User: What chemical problem does this site pose for a nanobody? The target is a DUF6504 domain-containing protein from a Microbacteriaceae bacterium.

Target sequence: MGRIDEAVAVLVDHEGAPTLFRWREKDYQVSSRPVRWFARAEWWAGERAHRGIGSGVLEVEMWRFLATADGSKTSFELLHNSAANSWKLLRRFE

Starting nanobody: QVQLVETGGGLVQAGGSLRLSCAASGNTFSFDLVGWFRQAPGKQRELVAAILSRGTTKYADSVKGRFTISRDNTKGSVYLQMNSLKPEDTAVYYCAAANGGMSRDNAAYWGRGTQVTVSS

Predicted complex (target, then binder):
């Protein structure tokens, strides 16, 4: 299973884009222009969609970018829940 | 429940230095992300500097080379050393902390702010 689902601390710029985040024991600096899109949260809210069919569908903000830690660049995909002001790391690509 | 308290603000002549401190009170937890924002009259709040728990920093371009952020994770304190101060640095400085997102408008905790005034 290549999916990650871990909360992360994220510094966000004035345009709402991630600039810096911490994952596990490393600090990552965003090193490309992040790409943003919006998705329905069915797969993150799995059983929430079943539980909350009458309460609506969550819309989540997705981000993809390159980030650098210790000189190495890695591509990351983050999910932002704007209502909770929370961020999760979903995927890591090499 | 957690309160951030800023100290160290004041009046200083251009070219001078100030050191701001921010401490957490109450039920204190370690925060992954801590930083300083500032707001001058009539302007939007802006990032000054931020620091992650492992020490990685980010600075606004306008303060790079003049300001240094640091933190003491044991005490839950964060510091901002401000050197070579300019009149345009005049603002209320706010400490902020989060384990989630942090931006100029949104963080889990904010301090009340401390005034920094730089006279020419």

Expert: The site is mostly strands, mixing greasy side chains with charges and exposed backbone. A binder has to cover the target's V10, L11 and L20, accommodate its oppositely charged R22 and D27, and replace the water around any polar groups it buries. Numbering runs sequentially along each chain, without an antibody scheme. All structures and binding outcomes here come from a prediction model, not from measurement.

User: What happens with S53F in CDR2 and N99T in CDR3?

Expert: Predicted binding is essentially unchanged. F53 rests against the target's R22 where serine made a hydrogen bond, perhaps an even trade. Position 99 only grazes the target's V8 and A9 either way. The starting design remains the incumbent, the best so far.

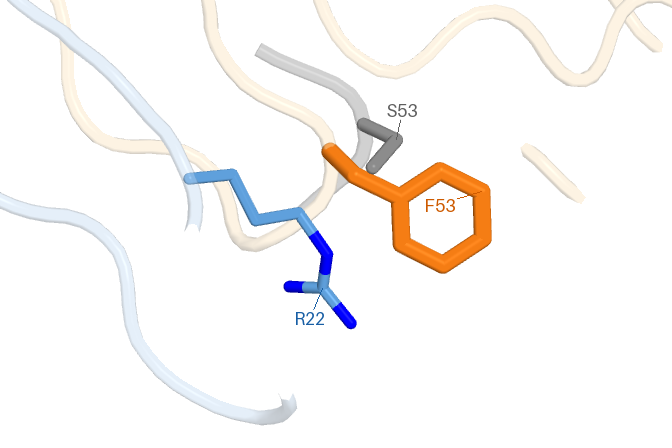
S53F beside the target's R22, with the old side chain gray, the new one orange and target residues blue. Each close-up shows one of several predicted models, with close polar atoms joined by dashes; the text counts only contacts that most of the models share.

User: And S53T with T56V, both in CDR2?

Expert: Predicted binding is stronger, and this mutant becomes the incumbent. T53 keeps the hydrogen bond to the target's R22 and adds packing, plausibly through its methyl group. V56 gives up a side-chain hydrogen bond to the target's D27 but retains its backbone bond and packing there. The binder's M102 also reaches the target's L11. Neither change can be credited alone.

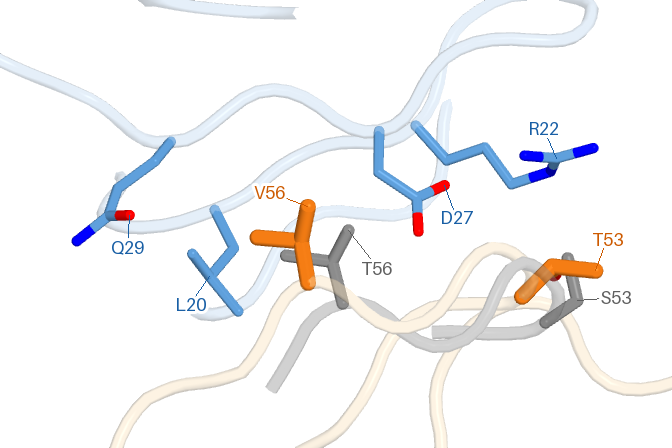
T56V and S53T with the target's L20, R22, D27 and Q29.

User: What about T53L, K58Q and N106R?

Expert: The predicted effect is positive, and all three carry forward. L53 keeps only packing against the target's R22. In CDR2, Q58 trades contact with the target's L11 for a hydrogen bond to its T19. In CDR3, R106 exchanges a hydrogen bond to the target's N85 for bonds to the backbone of its helical S82 and A83. Arginine's reach may suit those carbonyls, though the gain belongs to the set.

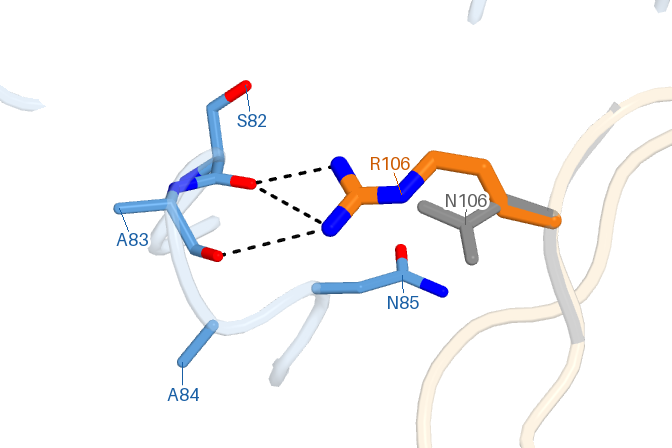
N106R with the target's S82, A83, A84 and N85.

User: How does L52M in CDR2 fare with G101T in CDR3?

Expert: Predicted binding is much weaker. M52 keeps leucine's contacts with the target's L20, F21 and D27, adding R22. T101 presses against the target's N85 and W87 but loses glycine's backbone-to-backbone bond with N85. The binder's V56 and R106 lose hydrogen bonds too, suggesting that the loops shift.

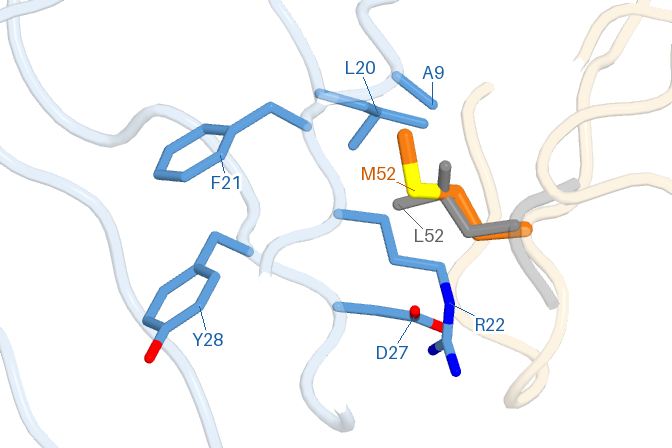
L52M among the target's L20, F21, R22 and D27.

User: And G101F with S103D, also in CDR3?

Expert: This mutant has a strongly negative predicted effect. F101 touches the target's V12 and W87, and D103 moves closer to V12, but glycine's bonds to the target's N85 disappear, as do the binder's R106 bonds to the helix. The added packing apparently cannot compensate.

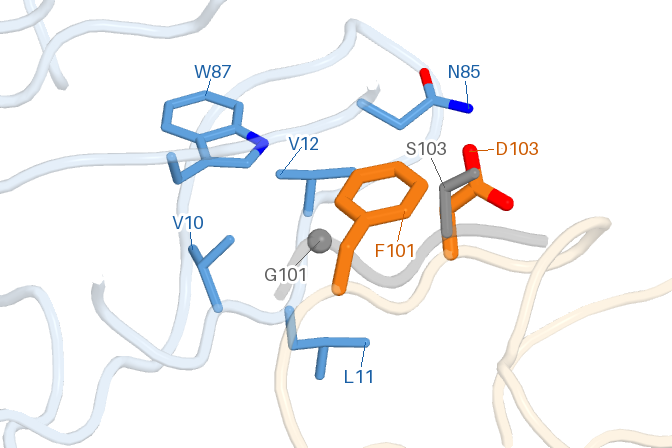
G101F and S103D near the target's V12, N85 and W87.

User: What do L52I and N99S do?

Expert: They leave predicted binding far weaker. I52 swaps the target's F21 for R22, while S99 stays peripheral. The binder's R54 loses its bonds to the target's E25 and D27 and sits near the like-charged R22. Isoleucine's branching may displace CDR2, but the changes are not separated.

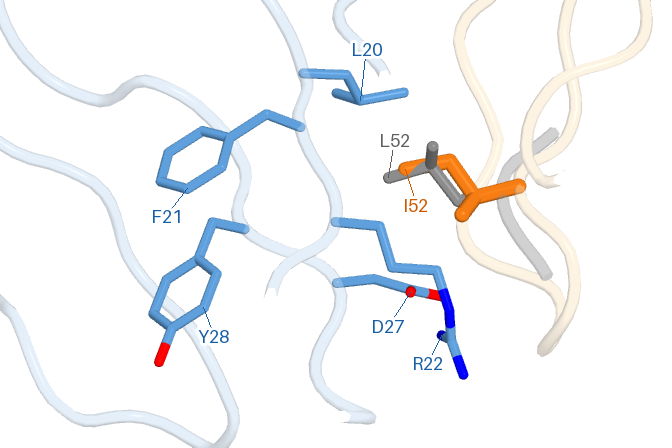
L52I with the target's L20, F21, R22 and D27.

User: What about V56W with M102W?

Expert: The predicted effect is sharply negative, and the model finds no reliable placement. In the incumbent, V56 lies against the target's D27, while M102 pairs backbones with the target's V10 and V12. Either bulky ring could disturb those close approaches.

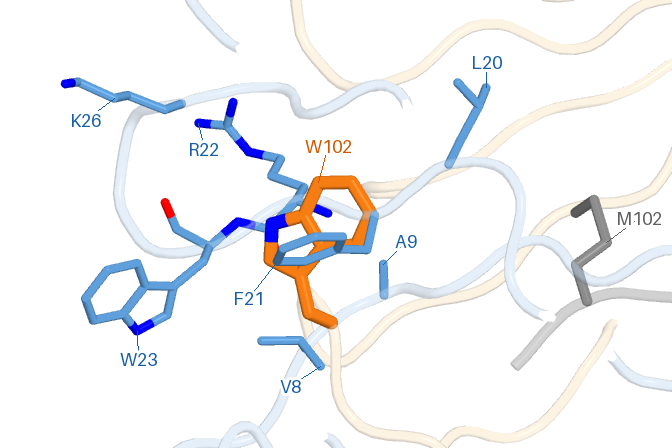
M102W overlaid on the incumbent's pose, near the target's A9, L20, F21 and R22.

User: And V56D, G100L and G101P together?

Expert: Predicted binding is much weaker, with the arrangement too uncertain to read. D56 would put a negative charge beside the target's D27. The glycines had bonded to the target's V10 and N85; leucine adds bulk, and proline lacks a backbone NH. Any of these could contribute.

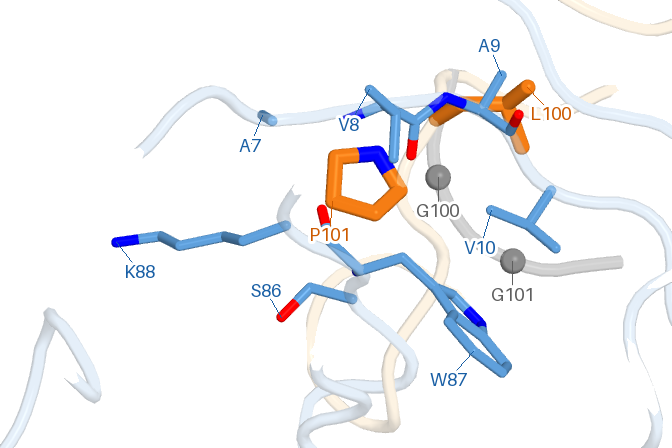
G100L and G101P overlaid on the incumbent's pose, near the target's A9, V10 and W87.

User: How about A50R and R54K in CDR2?

Expert: A large negative effect is predicted, without a dependable pose. A50 only brushed the target's L11, a poor neighbor for a long charged side chain. Lysine might also fail to reproduce R54's bond to the target's E25 backbone.

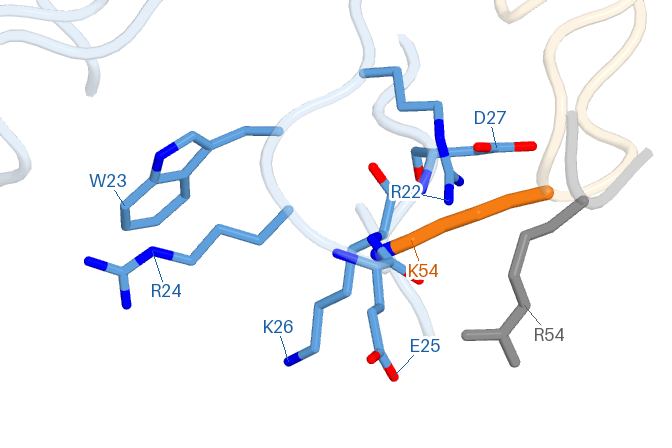
R54K overlaid on the incumbent's pose, near the target's R22, E25 and D27.

User: What does G100I do alone?

Expert: It makes predicted binding far weaker, and no trustworthy complex emerges. G100 pairs its backbone with the target's V10. That probably requires glycine's small size or flexibility, which would also fit the mutant containing G100L.

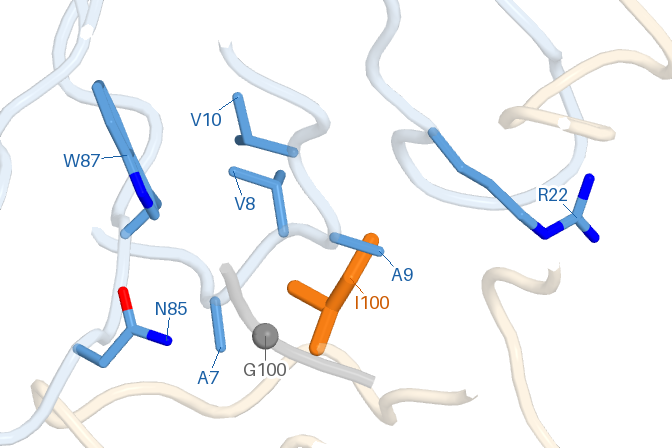
G100I overlaid on the incumbent's pose, near the target's V8, A9, V10 and W87.

User: And L33F in CDR1 with G101T?

Expert: Predicted binding is again much weaker. F33 adds the target's A9 to leucine's V10 and L11 contacts. T101 hydrogen-bonds to the target's N85 and W87, yet the backbone-to-backbone bond with N85 goes, as does the binder's V56 bond to the target's D27. Both losses recur from the earlier G101T mutant, which casts suspicion on threonine.

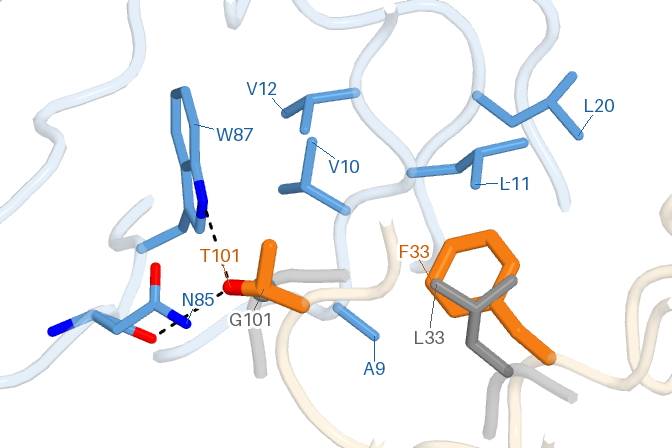
L33F and G101T with the target's V10, L11, N85 and W87.

User: What happens with R54G?

Expert: Predicted binding is stronger, giving a new incumbent. G54 gives up arginine's bond to the target's E25 and its packing against D27, but keeps the backbone bond to D27. The binder's N99 gains backbone pairing with the target's A9. Glycine may ease the CDR2 turn or remove repulsion from the target's R22.

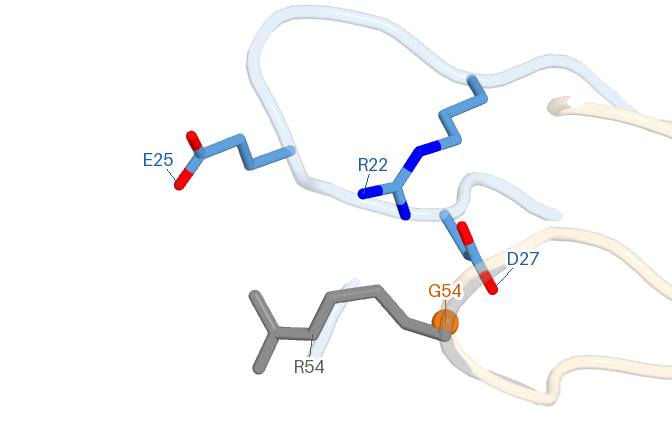
R54G with the target's R22, E25 and D27.

User: And L33T?

Expert: The predicted effect is strongly negative, leaving the binder's placement unresolved. L33 covered the target's V10 and L11, and threonine is probably too short and polar to do the same.

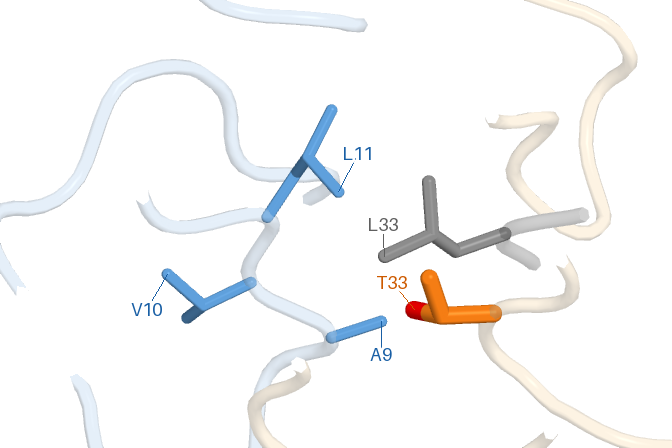
L33T beside the target's A9, V10 and L11.

User: What about reverting with Q58K?

Expert: Predicted binding stays about level, so Q58 remains. Lysine loses the hydrogen bond to the target's T19 but lies along its L11, T19 and L20, and the binder's L47 and A50 regain contact with L11. This suggests that K58Q contributed little to the earlier gain.

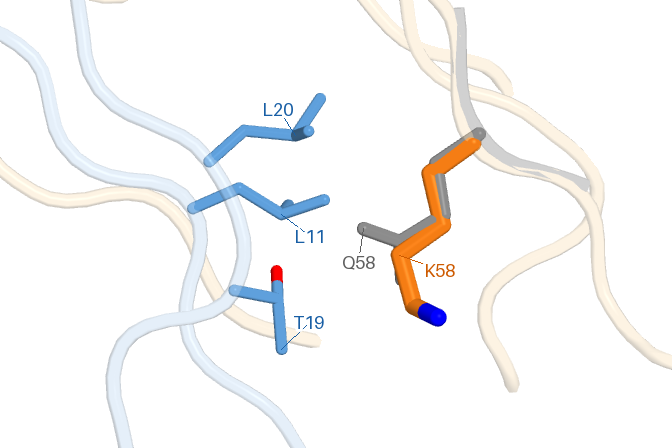
Q58K with the target's L11, T19 and L20.

User: And Q58W?

Expert: Here predicted binding is weaker. W58 touches the target's L11 and L20 but no longer its T19. Glutamine and lysine both engage T19, so a slender, flexible side chain may fit better than a rigid ring.

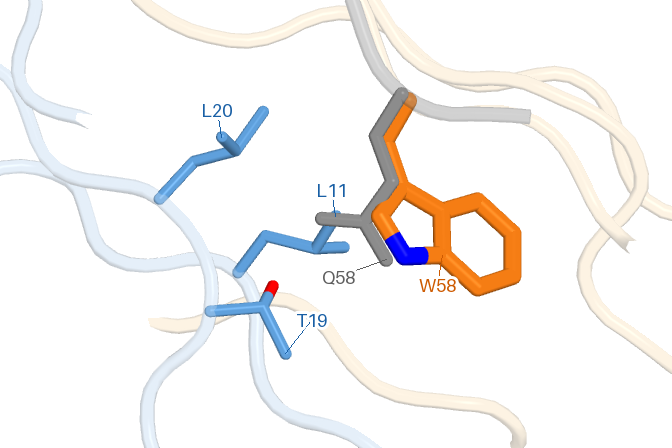
Q58W with the target's L11, T19 and L20.

User: How do L33W, M102L and R106T fare?

Expert: Together their predicted effect is heavily negative, with no credible pose. The original residues 33 and 102 both touched the target's L11, so reshaping them may spoil that fit. Threonine also lacks R106's reach toward the target's helix. Their individual shares are unknown.

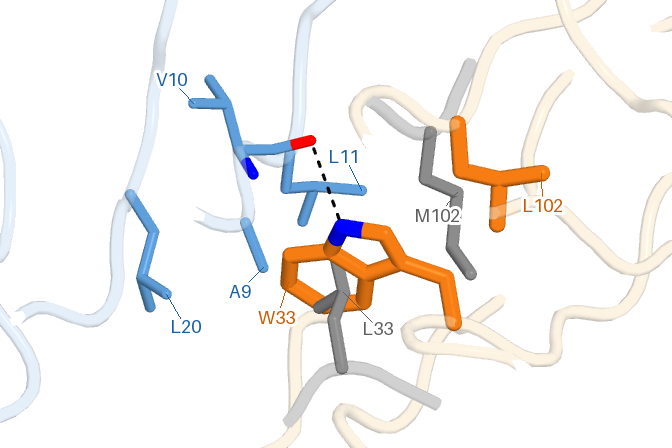
L33W and M102L near the target's A9, V10, L11 and L20.

User: What about L33F with T57L in CDR2?

Expert: Weaker binding is predicted. F33 spreads beyond the target's V10 and L11 to its A9 and L20, while position 57 remains marginal. The binder's N99 loses backbone pairing with the target's A9, possibly because the ring shifts the neighboring loop.

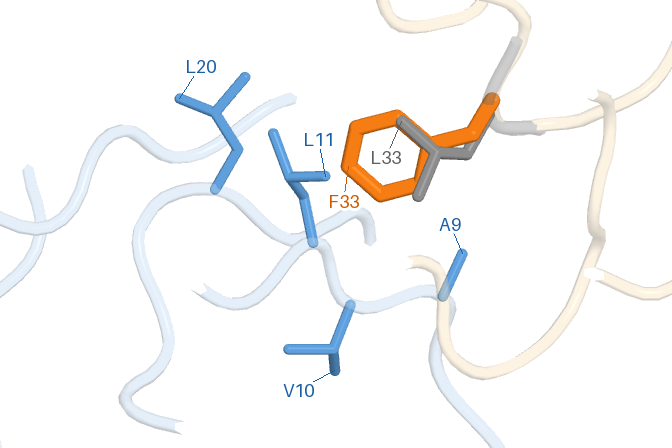
L33F with the target's A9, V10, L11 and L20.

User: And L33K with G101D?

Expert: Predicted binding is far weaker, and the geometry is uncertain. K33 would bring charge to the target's greasy V10 and L11, while D101 adds a charged side chain where glycine bonded closely to the target's N85. Either could be costly.

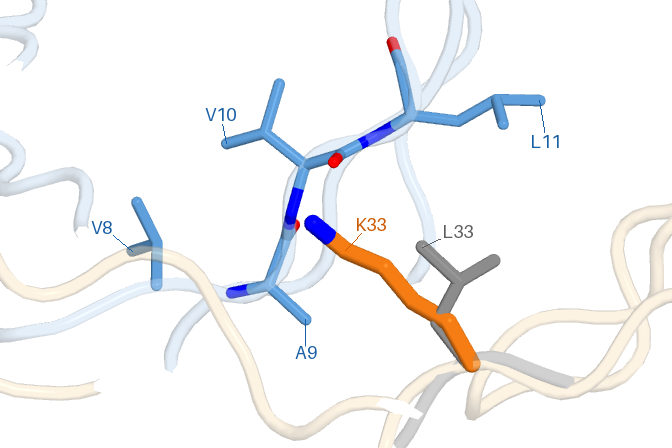
L33K overlaid on the incumbent's pose, near the target's V8, A9, V10 and L11.

User: What do G54H and R106S do?

Expert: Their predicted effect is negative. H54 keeps the backbone bond to the target's D27 and adds hydrogen bonds to its R22 and E25. S106 bonds to the target's N85 but no longer to its S82 and A83. Losing those helix bonds, or glycine's flexibility, may outweigh the additions.

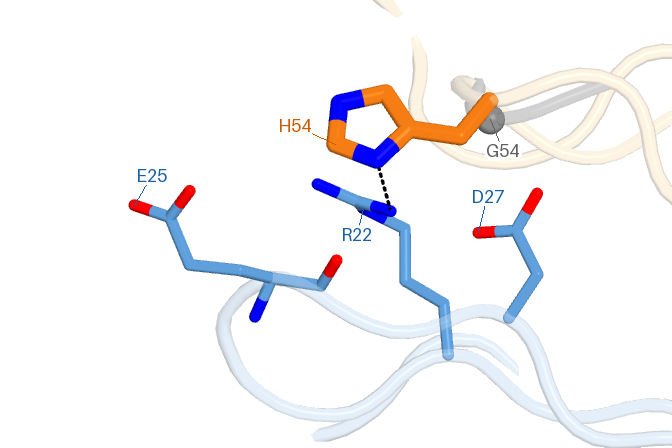
G54H with the target's R22, E25 and D27.

User: Which design is best overall?

Expert: The R54G mutant, which carries S53L, R54G, T56V, K58Q and N106R relative to the start. Its predicted binding is much stronger than the starting design's, and its interface is modelled with confidence.

Final sequence: QVQLVETGGGLVQAGGSLRLSCAASGNTFSFDLVGWFRQAPGKQRELVAAILLGGVTQYADSVKGRFTISRDNTKGSVYLQMNSLKPEDTAVYYCAAANGGMSRDRAAYWGRGTQVTVSS

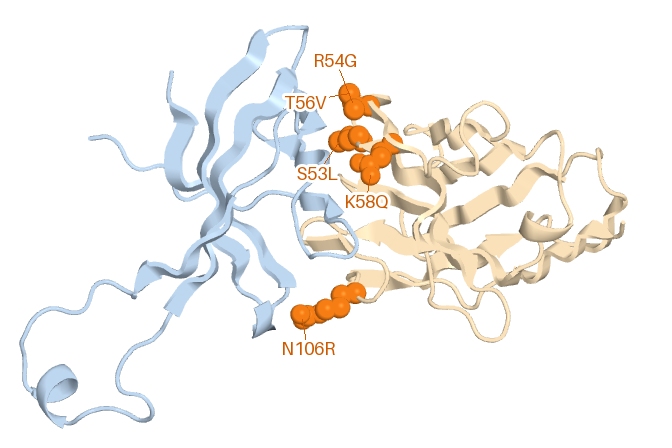
The final complex, with the target pale blue, the binder pale orange and side chains that differ from the start as orange spheres.

User: What does this target want from a binder?

Expert: The predictions favor close backbone pairing, supported by moderately sized hydrophobic side chains. CDR3 residues 99 to 102 bond to the target's A9, V10, V12 and N85, with glycine favored at 100 and 101, although 101 is never changed alone. The binder's L33 and M102 cover the target's L11, and its L52 lies against the target's L20 and F21.

In CDR2, the predictions favor glycine at 54 and retain valine at 56, both offering backbone to the target's D27. The binder's D32 forms a salt bridge with the target's R22, against which L53 rests. Position 58 accepts glutamine or lysine, and arginine at 106 reaches the backbone of the target's S82 and A83.

The predictions argue against adding side chains at 100 or 101, placing polar residues at 33 or putting tryptophan at 58. Large rings at 33, 56 and 102 and replacements for L52 also look unfavorable, though only in combined changes. Extra contacts generally fail to pay when the backbone hydrogen bonds are disturbed.